# A nanobody against the flagellar assembly factor FliW

The surface covered by our nanobody spanned an acidic loop, neighbouring loops and strands rich in hydrophobic side chains, and one face of a helix. It belonged to the flagellar assembly factor FliW of a candidate division Zixibacteria bacterium. Nothing here came from a binding experiment: every structure and effect was predicted.

The target sequence, possibly a single domain: MVFESEHFGKINYKKSETIWMAKGLLGFEGSHQFILLSPEEQDPFKWLQSVDDESLAFLVIDPLLVKPDFNIDINPKDLAILECKNASDLIIYLLVTIPKGRIEQMTANLQAPIIINRANLHAIQLIINESGHITQYPIFKALEKKLSGDK

The starting nanobody: EVQLVESGGGLVQPGGSLRLSCAASGVTFSFGVMGWFRQAPGKGREFVATHSRYGDGGRTNYADSVKGRFTISRDNAGNSVYLQMNSLRAEDTAVYYCLFSVVSYVRNLDDYAYWGQGTQVTVSS

Residues were numbered sequentially along each chain, without an antibody scheme. Each mutant was built on, and compared with, the best design so far, which I'll call the baseline. All substitutions were in the nanobody.

## 1. Y54→W

With Y54→W, predicted recognition of FliW improved. In CDR2, the tyrosine had rested against target Q42, D43, P44 and F45. Tryptophan kept all but F45 and added a hydrogen bond to target E40, although nanobody S52 lost its bond to the target's E41 backbone. A broader ring with an NH donor plausibly suited this acidic loop. W54 was carried forward.

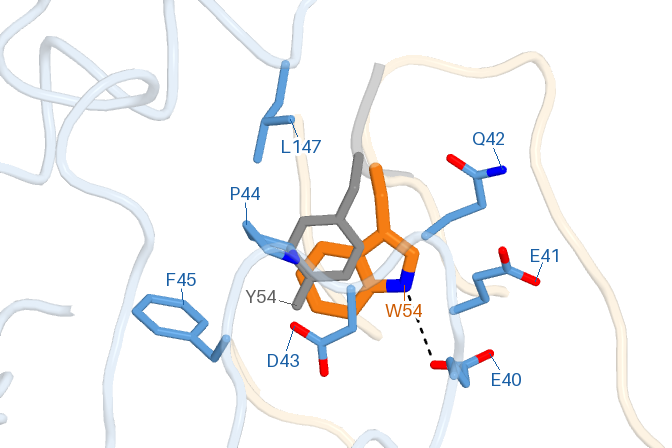
Y54→W beside target E40–F45, with the old side chain gray, the new one orange and target residues blue. Dashes in these pictures mark polar contacts in a single prediction; only those that persist from model to model count as bonds in the text.

## 2. F31→I

Given F31→I, the mutant was expected to fall far short of the baseline. This CDR1 phenylalanine had lain against F140, L143, E144 and L147 on the target's helix; with isoleucine, the nanobody could not be placed reliably. A short, branched side chain probably could not cover that face as the flat ring had.

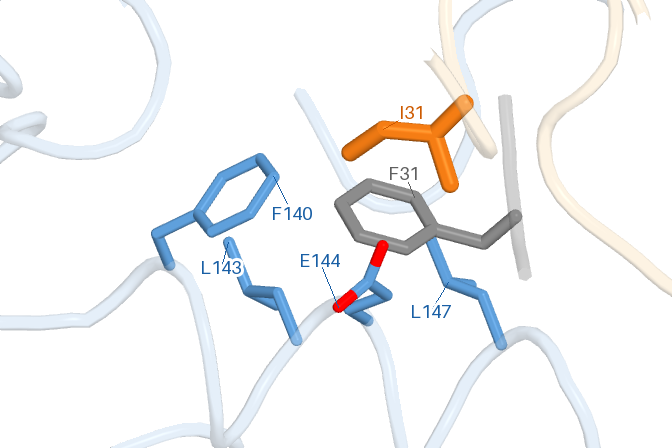
F31→I with target F140, L143, E144 and L147.

## 3. S30→R, W54→Y, G58→V and L109→S

In silico, S30→R, W54→Y, G58→V and L109→S together lowered affinity sharply. No dependable complex emerged. Nanobody S30 had only grazed the target's helix, while G58 and L109 had made no lasting contact. Since Y54 had worked in the starting model, that reversal alone seemed an unlikely explanation.

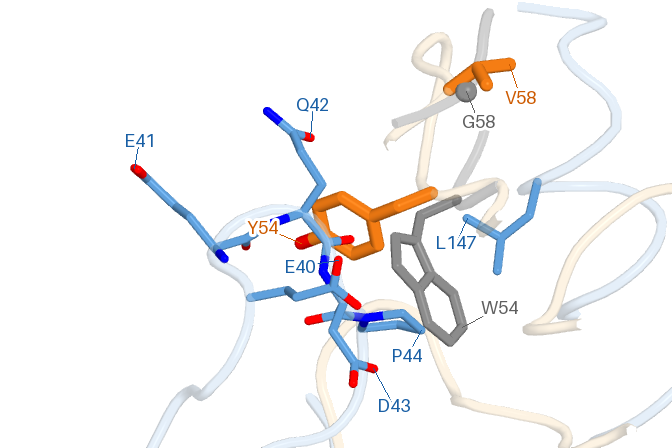
W54→Y and G58→V, overlaid on the earlier pose, near target E40–P44 and L147.

## 4. A113→P

Relative to the baseline, A113→P greatly weakened the modelled association. The CDR3 alanine had merely brushed target I103, so contacts hardly explained why the mutant's placement became uncertain. Proline restricts the backbone and may have displaced the flanking nanobody residues Y112 and Y114, both of which touched FliW.

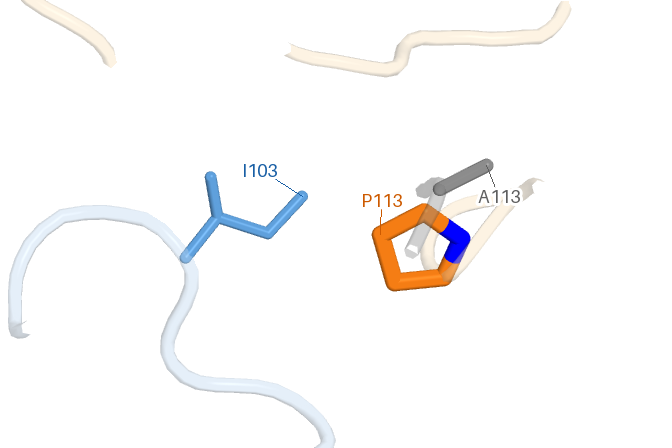
A113→P, overlaid on the earlier pose, beside target I103.

## 5. S30→R, W54→F, R107→V and Y112→L

As a result of S30→R, W54→F, R107→V and Y112→L, much predicted affinity was lost. There was no convincing binding geometry. Valine could not reproduce R107's salt bridge to target E4, phenylalanine lacked W54's hydrogen-bond donor, and leucine removed the ring beside target W47 and I98. This mutant could not separate those effects.

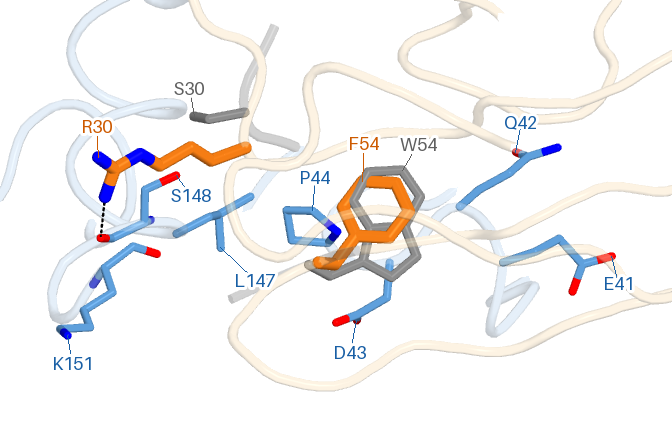
W54→F and S30→R with target E41–P44, L147, S148 and K151.

## 6. V33→I

Judged against the baseline, the V33→I mutant had a firmer predicted hold. The CDR1 valine had scarcely reached target E40, whereas isoleucine settled against target E41 and Q42. Nanobody S104 also gained a hydrogen bond to that E41. The extra carbon probably filled a gap beside the loop, and I33 joined the baseline.

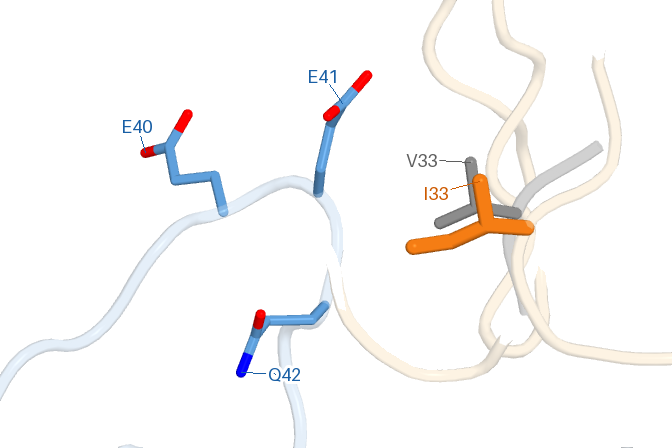
V33→I beside target E40, E41 and Q42.

## 7. T28→Y, Y105→N, V106→I and D111→N

When T28→Y, Y105→N, V106→I and D111→N were combined, computed recognition improved. In CDR3, I106 kept valine's contacts with target H7 and F8 and also reached W47. N111, like the aspartate, lay against target K100 and bonded backbone to backbone with G101. N105 largely withdrew from target E41, and CDR1's Y28 remained peripheral.

Elsewhere, nanobody F29 gained contact with target F140, and nanobody S104 lost its hydrogen bond to E41. Better hydrophobic packing may have helped, but no substitution could be credited alone. All four were carried forward.

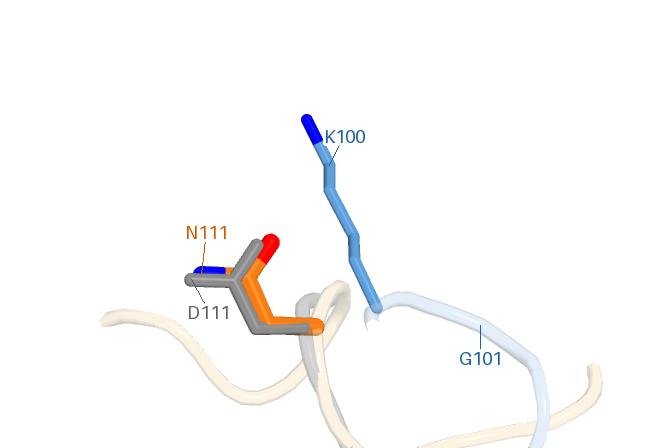
D111→N beside target K100 and G101.

## 8. Y114→R

Given Y114→R, the mutant was expected to bind less well than the baseline. The CDR3 tyrosine had covered target G101, R102 and I103, hydrogen-bonding to E104 and the I103 backbone. Arginine formed a salt bridge with E104 and a bond to the G101 backbone, but gave up the packing. Apparently neither charge pairing nor new contacts elsewhere repaid that loss.

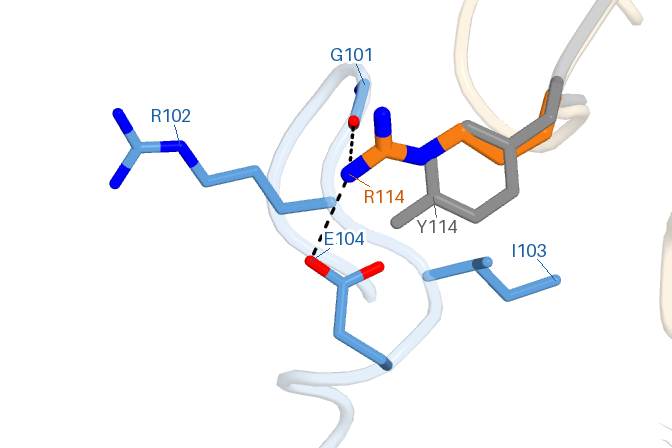
Y114→R with target G101–E104.

## 9. V103→L

In silico, V103→L lowered affinity. The CDR3 valine had nestled among target Q42, W47 and L59; leucine traded Q42 for I98. Nanobody S104, I106 and Y112 lost packing against target E41, H7 and W47, respectively. The longer side chain may have nudged the surrounding loop out of place.

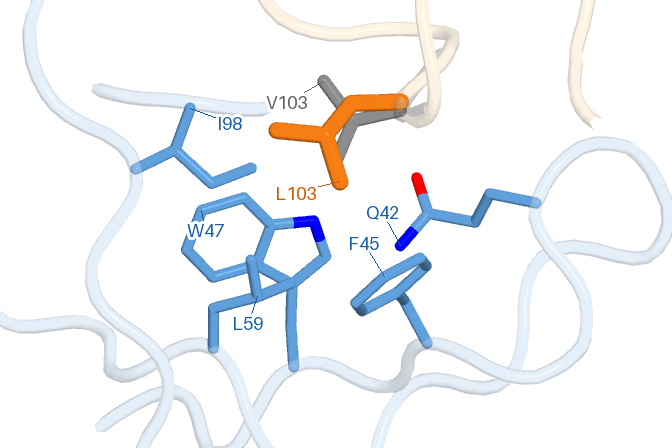
V103→L among target Q42, F45, W47, L59 and I98.

## 10. Y112→L

Relative to the baseline, Y112→L severely weakened the predicted association. This CDR3 tyrosine had leaned on target W47 and I98, and leucine left no trustworthy arrangement of the complex. Here the substitution stood alone, suggesting that hydrophobicity could not replace the ring's shape and reach.

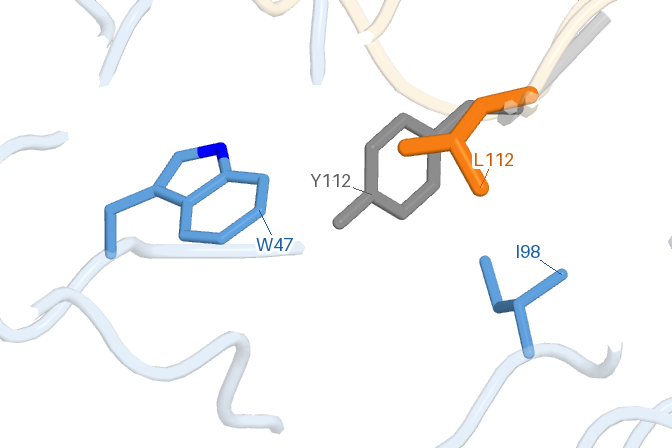
Y112→L beside target W47 and I98.

## 11. Y112→V

With Y112→V, a great deal of predicted affinity was lost. Valine missed target W47 and I98 and made only glancing contact with target I103. Taken with the leucine mutant, this pointed to a preference for an aromatic side chain.

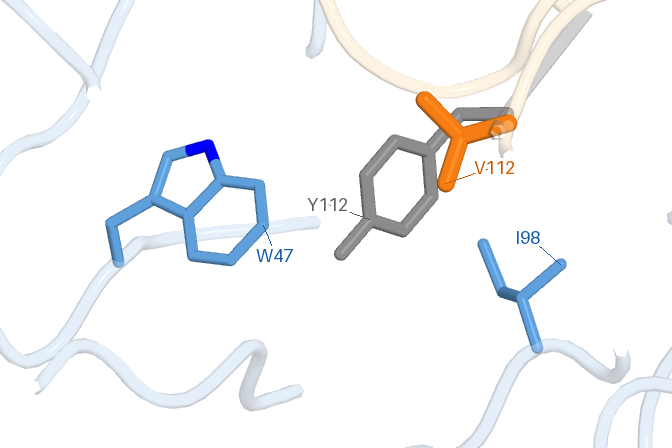
Y112→V beside target W47 and I98.

## 12. S30→N, F31→M, V102→H and R107→T

Judged against the baseline, the mutant carrying S30→N, F31→M, V102→H and R107→T had a far looser predicted hold. Its position on FliW was unresolved. It lacked the ring facing the target's helix and the charge paired with target E4, and it had a polar histidine where valine had met target F45, I103 and M106. Any of these could have contributed.

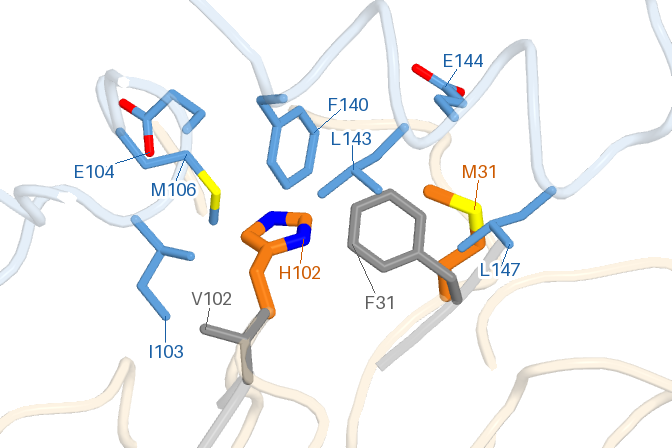
F31→M and V102→H, overlaid on the earlier pose, near target I103, M106, F140 and L147.

## 13. W54→S

Once W54→S was made, predicted recognition deteriorated markedly. In this baseline, tryptophan had lain along target Q42–F45 and hydrogen-bonded to the E41 backbone. Serine kept no stable contact. Nanobody V27 and F29 left target F140, while nanobody F31 picked up target F45 and M106. The large ring had probably helped seat the whole binder.

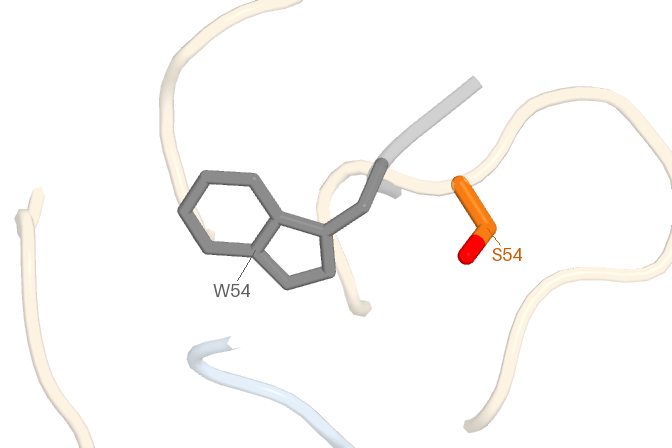
W54→S, with the old binder overlaid on the new pose and no target residue near enough to draw.

## 14. G55→L

Given G55→L, the mutant was expected to trail the baseline by a wide margin. The CDR2 glycine had skimmed target L147. Leucine packed against it, and nanobody S30 gained a hydrogen bond to the target's E144 backbone, so the contacts did not explain the outcome. Perhaps the loop needed glycine's backbone freedom.

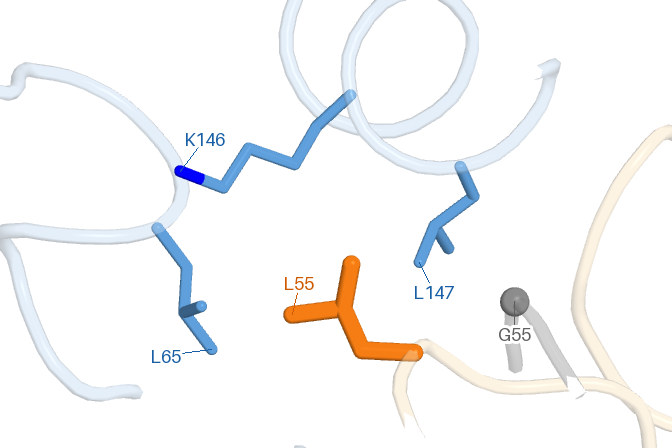
G55→L with target L65, K146 and L147.

## 15. S30→L, F31→L, S52→A and V103→P

In silico, S30→L, F31→L, S52→A and V103→P reduced affinity drastically. No credible complex remained. Gone were the F31 ring on the target's helix, the S52 hydroxyl beside target E41, and the valine against target W47 and L59. Proline may also have distorted CDR3, but the causes were inseparable.

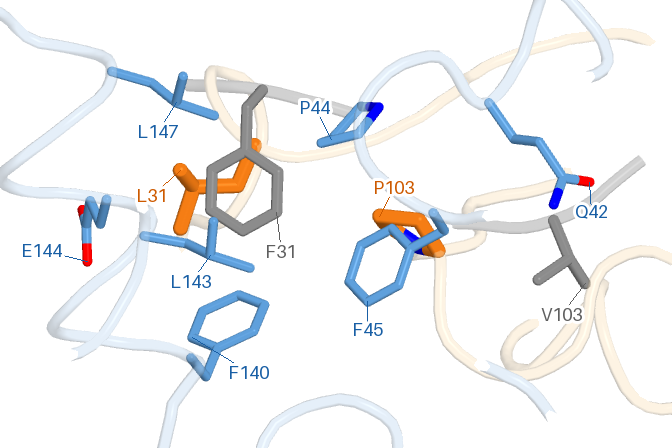
F31→L and V103→P, overlaid on the earlier pose, near target Q42, F45, F140 and L147.

## 16. Y114→H

Relative to the baseline, Y114→H weakened the computed association substantially. Histidine retained hydrogen bonds to target E104 and the I103 backbone and added one to the G101 backbone, but packed only against I103. Far away, nanobody T50 and W54 lost their bonds to target E41. As with arginine, polar contacts seemed unable to replace tyrosine's broad coverage.

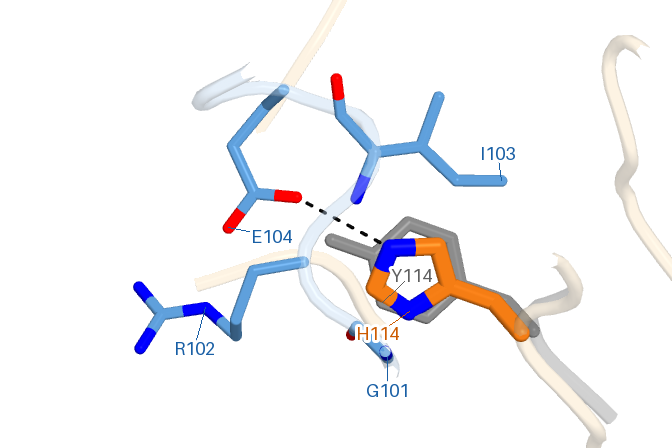
Y114→H with target G101–E104.

## 17. V102→M

As a result of V102→M, predicted affinity fell steeply. The CDR3 valine had fitted among target F45, I103 and M106, and methionine yielded no reliable binding mode. Since methionine is also hydrophobic, its length was the likelier problem, suggesting little spare room here.

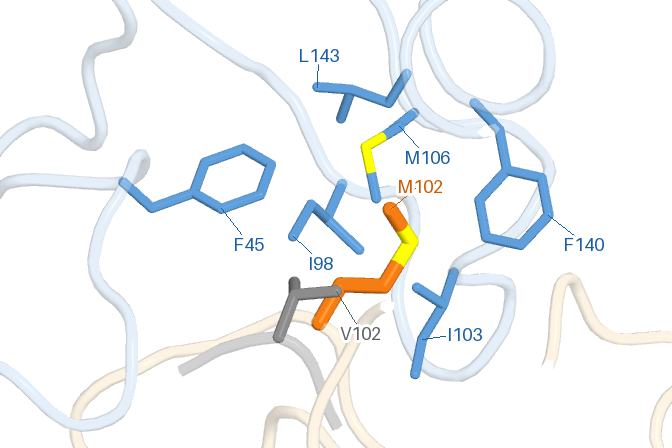
V102→M, overlaid on the earlier pose, near target F45, I98, I103 and M106.

## What FliW asked of a binder

The best design was mutant 7, carrying T28→Y, V33→I, Y54→W, Y105→N, V106→I and D111→N. It was predicted to bind far better than the starting nanobody, with a confidently modelled interface.

Its sequence: EVQLVESGGGLVQPGGSLRLSCAASGVYFSFGIMGWFRQAPGKGREFVATHSRWGDGGRTNYADSVKGRFTISRDNAGNSVYLQMNSLRAEDTAVYYCLFSVVSNIRNLDNYAYWGQGTQVTVSS

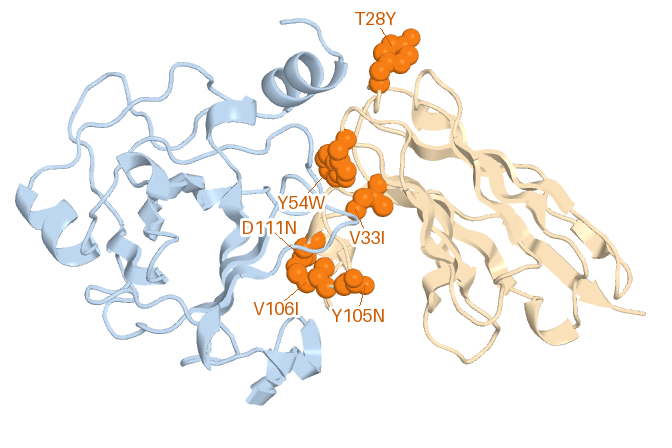
The final complex, with FliW pale blue, the nanobody pale orange and side chains differing from the start as orange spheres.

The predictions favored aromatic side chains at four nanobody positions: F31 on the target's helix, W54 along its acidic loop, Y112 against its W47 and I98, and Y114 across its G101–E104. Compact valines suited nanobody positions 102 and 103, facing the hydrophobic patch around target F45 and W47, while the slightly larger isoleucine was preferred at 33.

The final model also placed nanobody I106 against target H7, F8 and W47, and paired nanobody R59 and R107 with target E40 and E4. None of these was tested alone.

The predictions argued against replacing those rings with smaller or charged side chains, lengthening the valines, or putting leucine at 55 or proline at 113. They favored a close fit, which an added salt bridge or hydrophobic contact did not guarantee.